# Fitting a nanobody to an N-acetyltransferase

How does a binder grip a surface where greasy side chains alternate with exposed backbone? It must cover the nonpolar groups while supplying hydrogen bonds to the polar ones it takes away from water. That is the problem at this site on an N-acetyltransferase from a Tissierellia bacterium.

Target sequence: MKFVRGNYCIYVGYHESDNQAAIRYRDYKDGVKEVYDTVVKSQLSGQGIGKKLVAEMADLARDEGFKIYPTCPYAGKVMLGNPEYEDVLYLG

Starting nanobody (VHH): QVQLQESGGGLVMTGGSLRLSCAVSGRTDDDLFMAWFRQAPGKEREFVSGMMWDGGTTYSADSVKDRFTISRDKTKNTVYLQMNSLKPEDTAVYYCAALRYIVGVLIRDASSYDYWGQGTQVTVSS

Predicted starting complex, target first:
């Protein structure tokens, strides 16, 4: 499974606008990106792709030095309370 | 509703330890997030430590994360703050606070919290 870093997204598929799974973010404030959407199409369901997208997003945040403000319910559920993501969460 | 009452504050020497308690009454649903804040004279209330009532990872301010530990006992309906290696800069009124967590809430911001205790004074002397 290949995860591709696109423009304000990480996706699985042909292109950032034509894919089977994606996590999408936008600028929130200096040093913080808001993750507002996580979508996994049914063809990929049951493979843990959503959790892998969040993990890839966290690695991007570490590589580029920003925090993640998760407003997407899926990303929020995966990240809050999980020690793996403590270093990259923006909680105020 | 939720009602909070702190206890356990007092005078302690630098390097000492103190355990604060917060008695929690009322509705303690799975979505309750509990936190400790503190306020030194002339300063804003600042986040100290927090956790979901149901457990999981705790969150702490960088200035205290190796010295203070939040915990809770659901059978006693109590939240604790264990404070070790105390320093004069830890002198403050400590508040227990609670909010109903939903995604996107900023748990480090005092303005996110709906329920507050009366506070308990901690004074750390040289």
């Amino acid at each position: 499974m290949k995860f591709v870093r696109g423009n304000y997204c990480i996706y699985v598929g042909y292109h950032e606008s034509d894919n089977q799974a994606a996590i999408r973010y936008r600028d929130y404030k200096d040093g913080v990106k808001e993750v507002y959407d996580t979508v996994v199409k049914s063809q990929l369901s049951g493979q843990g792709i959503g959790k892998k997208l969040v993990a890839e997003m966290a690695d991007l945040a570490r590589d580029e030095g920003f925090k993640i403000y998760p407003t997407c319910p899926y990303a929020g559920k995966v990240m809050l309370g999980n020690p793996e993501y403590e270093d990259v969460l923006y909680l105020g | 509703q939720v009602q909070l009452q702190e206890s356990g504050g007092g005078l302690v020497m630098t390097g000492g330890s103190l355990r604060l308690s917060c008695a929690v009454s009322g509705r303690t649903d799975d979505d309750l997030f509990m936190a400790w804040f503190r306020q030194a004279p002339g300063k804003e209330r600042e986040f100290v430590s927090g956790m979901m009532w149901d457990g999981g990872t705790t969150y702490s301010a960088d200035s205290v994360k190796d010295r203070f530990t939040i915990s809770r006992d659901k059978t006693k309906n109590t939240v604790y703050l264990q404070m070790n290696s105390l320093k004069p800069e830890d002198t403050a009124v400590y508040y227990c606070a609670a909010l109903r967590y939903i995604v996107g809430v900023l748990i480090r911001d005092a303005s996110s919290y709906d329920y507050w205790g009366q506070g308990t004074q901690v004074t750390v002397s040289s």

Nothing here is measured at the bench: all structures and outcomes are computed predictions. Residues are numbered sequentially along each chain, not by an antibody scheme.

At the start, the binder's CDR2 loop lies against target Leu80 and Gly81, while CDR3 reaches target Tyr69, Pro73 and the tail from Tyr90 to Gly92. Every mutation is in the binder and is made on the best design so far, called the reference.

## CDR3 at the target's tail

Trial 1. What does I107T do?

Result: It ranks lower than the reference. Binder Ile107 rests against target Leu91, and their backbones share a hydrogen bond. The variant has no reliable pose, but threonine's hydroxyl probably suits this greasy neighbour poorly.

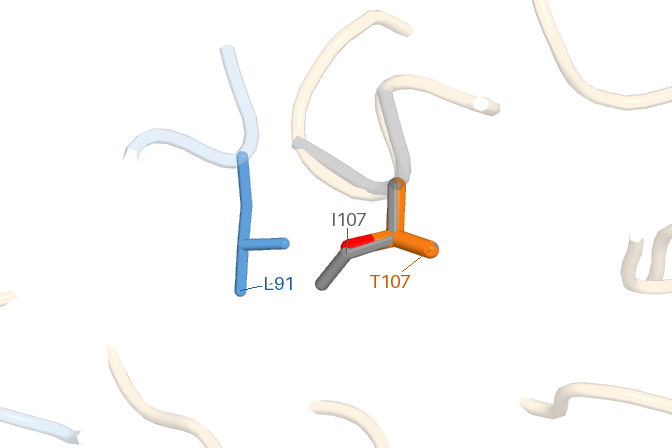
I107T overlaid on the reference pose beside target Leu91, with the old side chain gray, the new one orange and target residues blue. The close-ups each come from a single predicted structure, whose polar contacts are dashed; the discussion ignores those that don't recur across predictions.

Trial 2. How does I107F fare at the same position?

Result: It ranks far lower. The variant cannot be placed with confidence. Phenylalanine is nonpolar too, so its ring may simply be too bulky beside target Leu91.

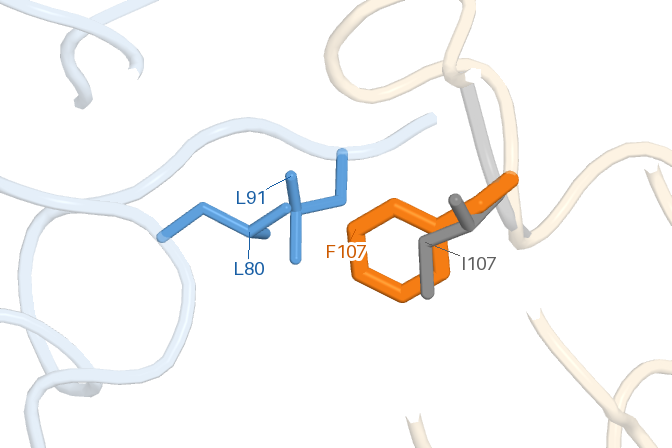
I107F overlaid on the reference pose, with target Leu80 and Leu91.

Trial 3. What happens when L106G removes a side chain?

Result: The variant underperforms badly in silico. Binder Leu106 touches target Tyr69, Tyr90, Leu91 and Gly92. Glycine presumably leaves that space empty, although no dependable pose emerges.

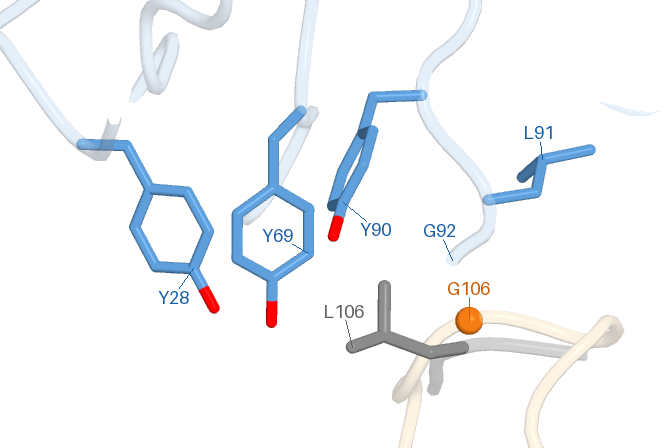
L106G overlaid on the reference pose, with target Tyr69, Tyr90, Leu91 and Gly92.

## CDR2 and CDR3 across the site

Trial 4. How does Y59N in CDR2 compare?

Result: It ranks far below the reference. Binder Tyr59 covers target Leu80 and Leu91 and hydrogen-bonds to the target's Gly81 backbone. The new pose is uncertain, but asparagine seems too short and polar to do both jobs.

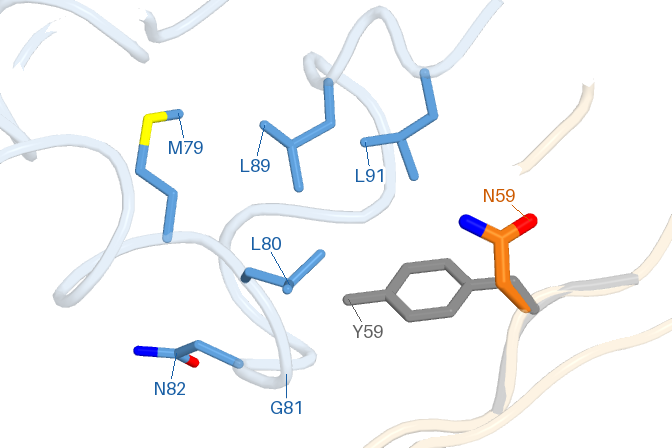
Y59N overlaid on the reference pose, with target Leu80, Gly81 and Leu91.

Trial 5. What comes of Y59F+Y101H+G104R+L106W?

Result: The combination ranks much lower. In the reference, binder Tyr101 touches target Leu80, and the backbone of binder Gly104 bonds to target Tyr69. Both change, while position 59 loses its hydroxyl and 106 grows. The pose is unresolved, and no single mutation can be blamed.

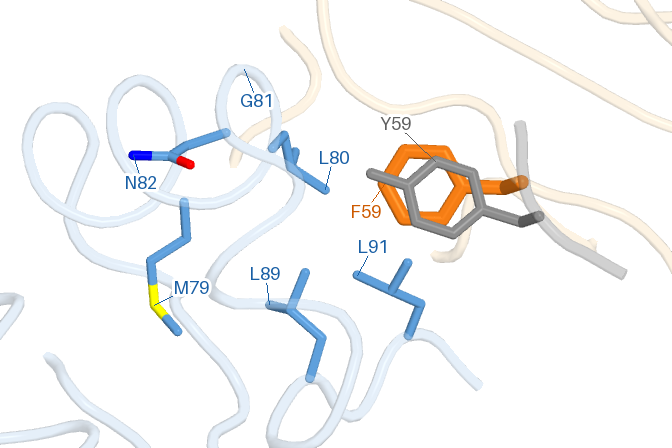
Y59F near target Leu80, Gly81 and Leu91.

Trial 6. What comes of Y101F+I102K+I107V+R108K?

Result: The combination ranks higher and becomes the reference. Binder Phe101 still touches target Leu80, and position 102 makes no steady contact before or after. Binder Val107 and Lys108 keep their packing and backbone bonds with target Leu91, though 108 loses target Gly92. Binder Tyr59 gains contacts with target Glu86 and Leu89. The credit belongs to the set.

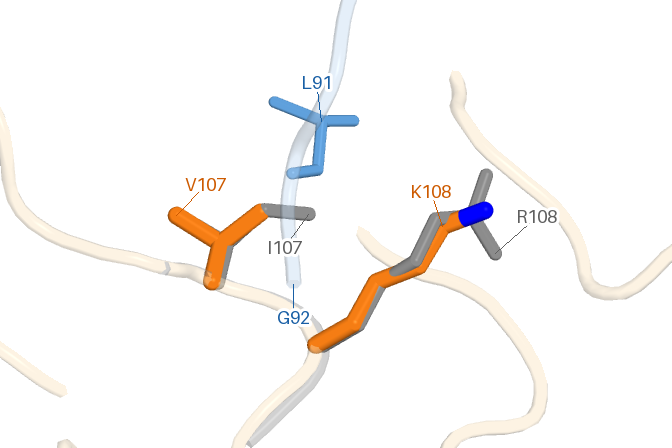
I107V+R108K beside target Leu91 and Gly92.

Trial 7. What is the effect of V103P in CDR3?

Result: It outperforms the reference in silico and is carried forward. Binder Val103 touches target Thr71 and Pro73; proline keeps only the latter, while binder Val107 gains target Leu80. Proline restricts the backbone and may hold the loop in a favorable shape.

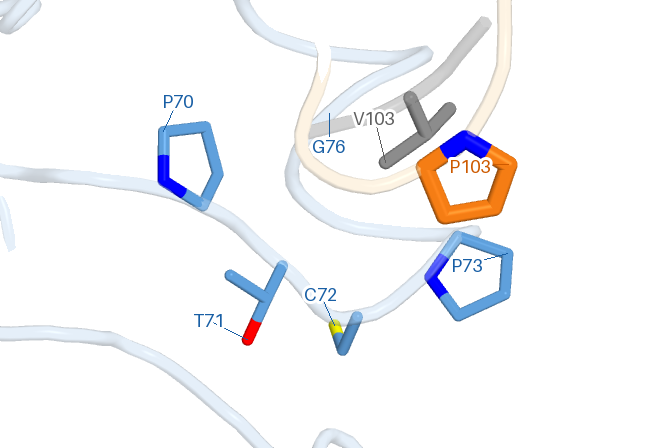
V103P near target Thr71 and Pro73.

Trial 8. Where does G56A+T57H+Y59W+L106R rank?

Result: It ranks far lower. In the reference, binder Gly56 grazes target Gly81, while binder Thr57 pairs backbones with that glycine and touches target Asn82 and Pro83. The variant has no trustworthy pose. Crowding in CDR2 and a charge at 106 are plausible causes that this trial cannot separate.

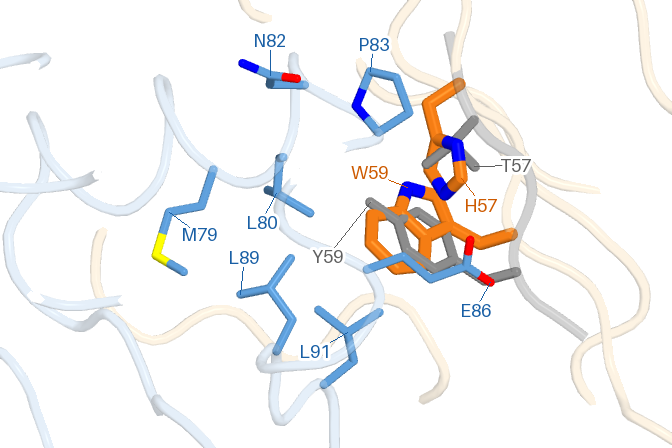
T57H+Y59W near target Leu80, Pro83, Glu86 and Leu91.

Trial 9. What about Y59S?

Result: Serine underperforms by a wide margin in silico. Binder Tyr59 now spans target Leu80, Gly81, Glu86, Leu89 and Leu91. The variant's placement is uncertain, but a hydroxyl without the ring probably lacks the reach.

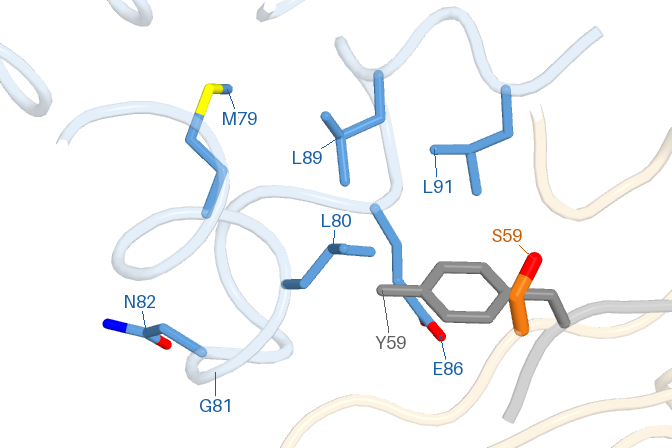
Y59S among target Leu80, Gly81, Glu86, Leu89 and Leu91.

Trial 10. What about L99F in CDR3?

Result: It ranks higher, giving a new reference. Binder Leu99 has no steady target contact, whereas Phe99 reaches target Leu80. Binder Phe101 and Val107 give up their contacts with that leucine, suggesting that the new ring takes over covering it.

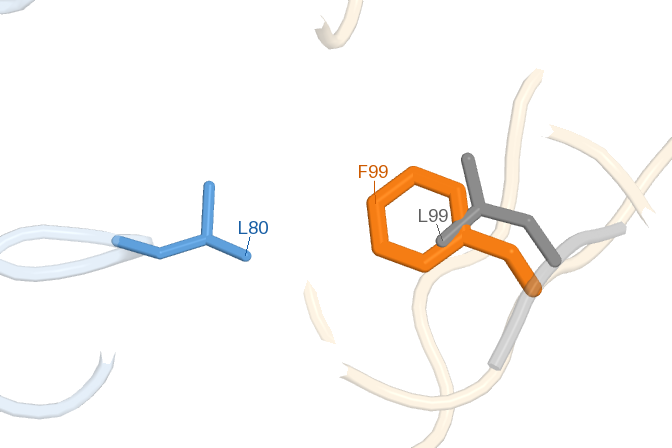
L99F beside target Leu80.

## Around target Gly81 and the flanking helices

Trial 11. How does T57D fare?

Result: Aspartate ranks far lower. In this reference, binder Thr57 also hydrogen-bonds to target Glu86. Two neighbouring carboxylates would be expected to repel, though there is no reliable pose to confirm it.

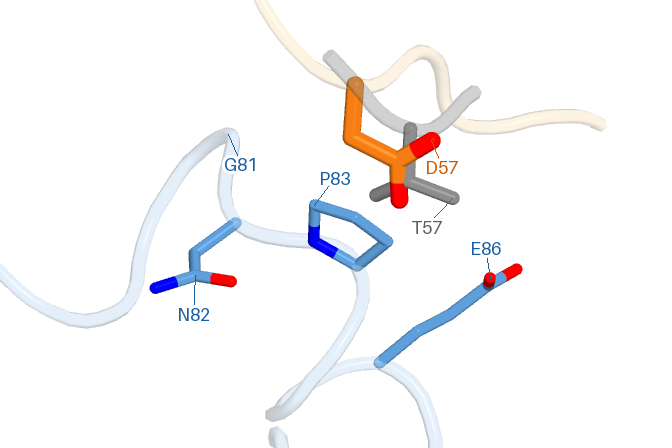
T57D near target Gly81, Asn82, Pro83 and Glu86.

Trial 12. What does D31W+Y59L+F101N+L106I do?

Result: It underperforms heavily in silico. In the reference, binder Asp31 in CDR1 forms a salt bridge with target Lys77, and binder Phe101 lies on target Gly76 and Lys77. The set removes that charge and ring while also altering 59 and 106. Both the pose and each mutation's share remain unclear.

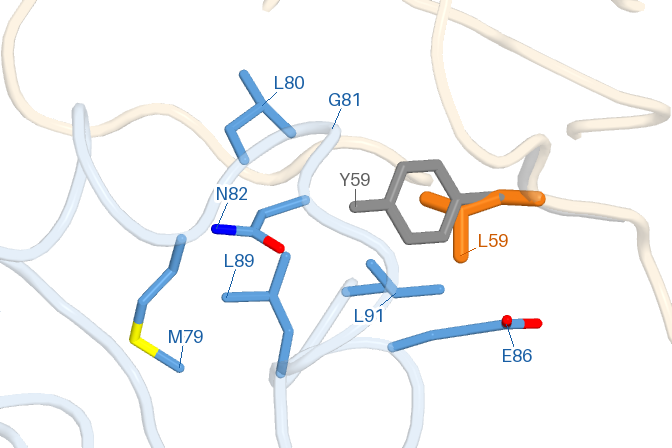
Y59L overlaid on the reference pose, with target Leu80, Gly81 and Leu91.

Trial 13. What does Y59L do alone?

Result: It also ranks far lower. Binder Leu59 retains only target Leu91 and loses the hydrogen bond. Binder Thr57 shifts its backbone pairing from target Gly81 to Leu80, which suggests that the tyrosine helps keep CDR2 aligned.

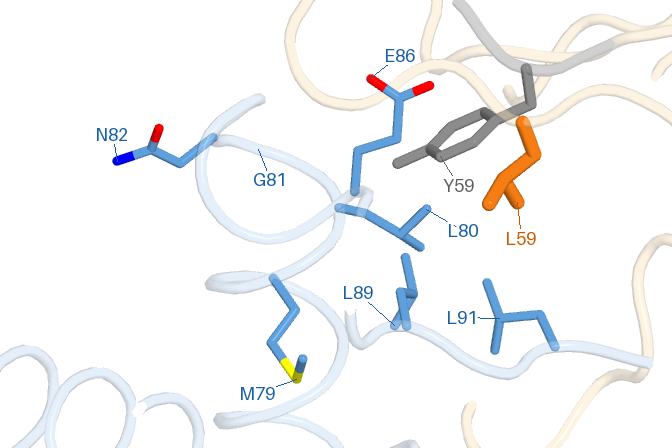
Y59L near target Leu80, Gly81, Leu89 and Leu91.

## From target Tyr69 across to Gly81

Trial 14. How does D31Q+F101G+V105A+L106I compare?

Result: The set ranks far below the reference. It removes the charge and ring that meet target Lys77, trims binder Val105, which only brushes target Tyr69, and changes the branching at 106. No clear pose emerges, and the effects cannot be separated.

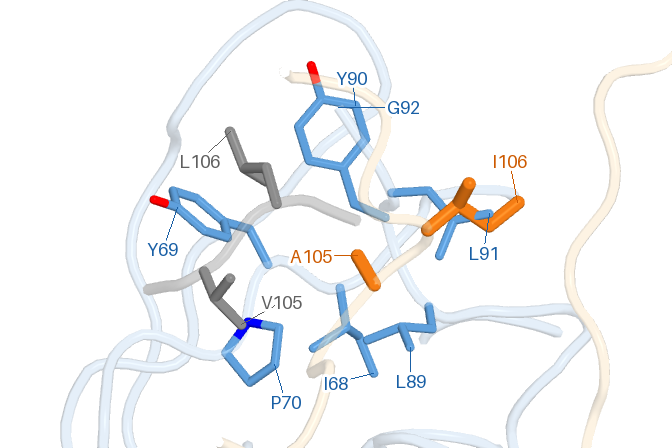
V105A+L106I overlaid on the reference pose, with target Tyr69, Tyr90 and Leu91.

Trial 15. What happens with G56R+Y59E+F99I+P103L?

Result: It ranks much lower. Charges enter CDR2 beside target Gly81, and CDR3 loses the rings that touch target Leu80 and Pro73. Any of these could matter, and the variant's position is uncertain.

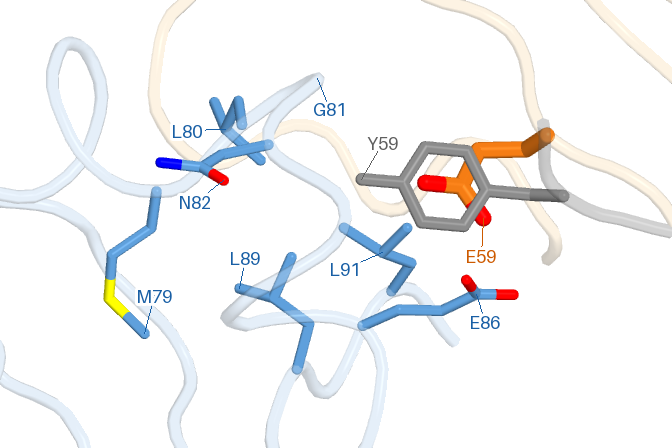
Y59E near target Leu80, Gly81 and Glu86.

Trial 16. What is the effect of L106V?

Result: Valine underperforms strongly in silico. Binder Val106 keeps target Tyr69 but loses Tyr90, Leu91 and Gly92, although binder Lys108 picks up that last contact. Leucine's length and shape seem necessary to bridge target Tyr69 and the tail.

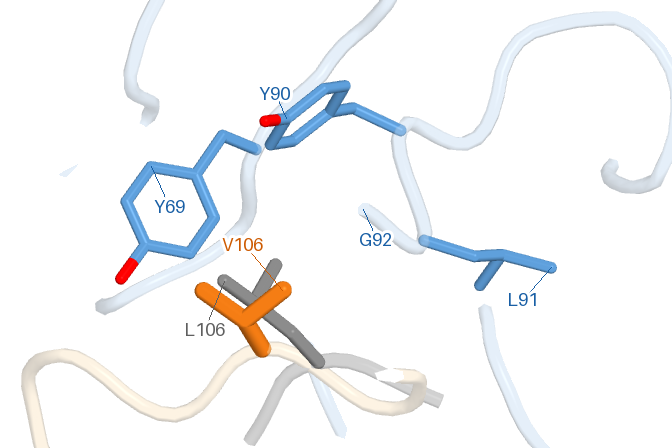
L106V beside target Tyr69, Tyr90, Leu91 and Gly92.

Trial 17. Where does G56P+T57I+F101I+V107I rank?

Result: It ranks far lower, and the binder sits differently. Binder Pro56 grazes target Leu80, binder Ile57 moves to target Tyr69 and Pro70, and binder Ile101 and Ile107 both meet target Pro73. Positions 57 and 107 lose their backbone pairings, which may account for the drop.

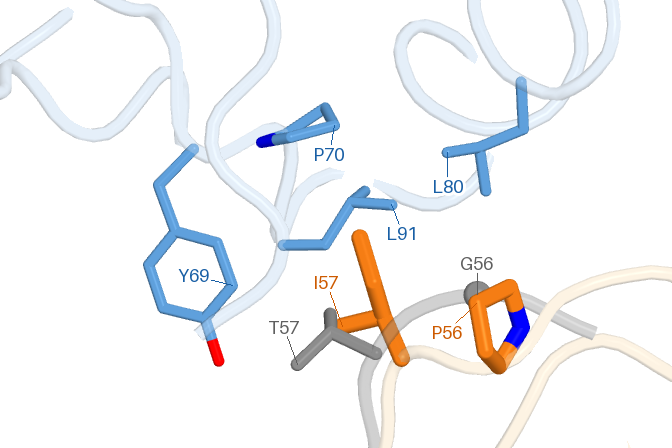
G56P+T57I with the reference overlaid on the new pose, near target Tyr69, Pro70, Leu80 and Leu91.

Trial 18. How does Y59R fare?

Result: Arginine ranks far below tyrosine. Binder Arg59 touches target Leu91 and bonds to the target's Glu86 backbone, but loses target Leu80, Gly81 and Leu89. Binder Thr57 also lets go of target Gly81, and binder Phe33 of target Leu80. Length apparently cannot replace the phenol ring.

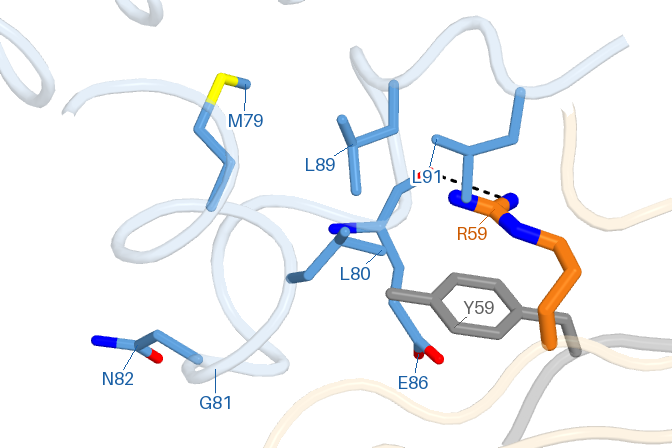
Y59R among target Leu80, Gly81, Glu86 and Leu91.

Trial 19. What does G55A do in CDR2?

Result: It ranks lower. Either residue only skims target Gly81, but the neighbours shift. Binder Thr57 trades its backbone pairing for another hydrogen bond to that glycine, and binder Tyr59 bonds to the target's Leu80 backbone instead. Glycine may permit a turn that alanine distorts.

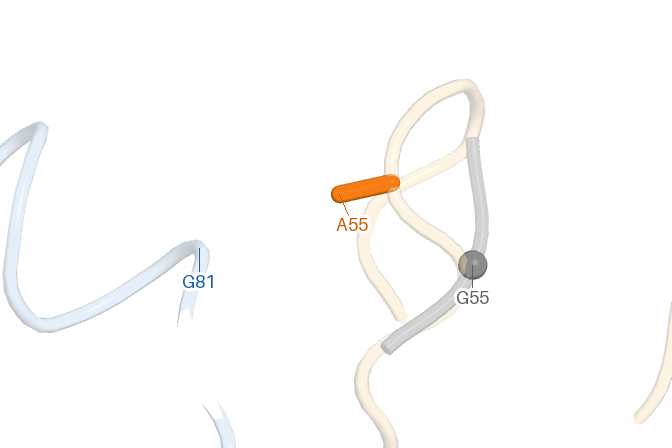
G55A beside target Gly81.

## The whole interface

The best design is the reference from trial 10, carrying L99F+Y101F+I102K+V103P+I107V+R108K. It ranks far higher than the start, and its interface is predicted with confidence.

Final sequence: QVQLQESGGGLVMTGGSLRLSCAVSGRTDDDLFMAWFRQAPGKEREFVSGMMWDGGTTYSADSVKDRFTISRDKTKNTVYLQMNSLKPEDTAVYYCAAFRFKPGVLVKDASSYDYWGQGTQVTVSS

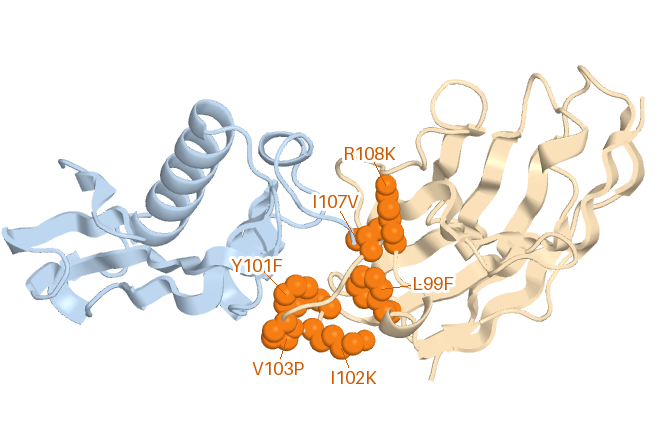
The final complex, with the target pale blue, the binder pale orange and side chains that differ from the start as orange spheres.

The predictions favor an interface carried by binder Tyr59 and Leu106. The tyrosine covers target Leu80, Leu89 and Leu91 while bonding to target Gly81, and the leucine bridges target Tyr69 and the tail. Backbone pairings run from binder Thr57 to target Gly81 and from binder 107 and 108 to target Leu91, with a branched nonpolar side chain, valine or isoleucine, preferred at 107.

Around these, the predictions favor phenylalanine at binder 99, joining binder Phe33 and Met52 over target Leu80, and proline at 103 against target Pro73. Binder Asp31 and Phe101 meet target Lys77, although neither is tested alone. The changes to avoid are replacing binder Tyr59, shortening Leu106, placing a polar or aromatic group at 107, adding a side chain at 55, and putting an acid at 57 beside target Glu86.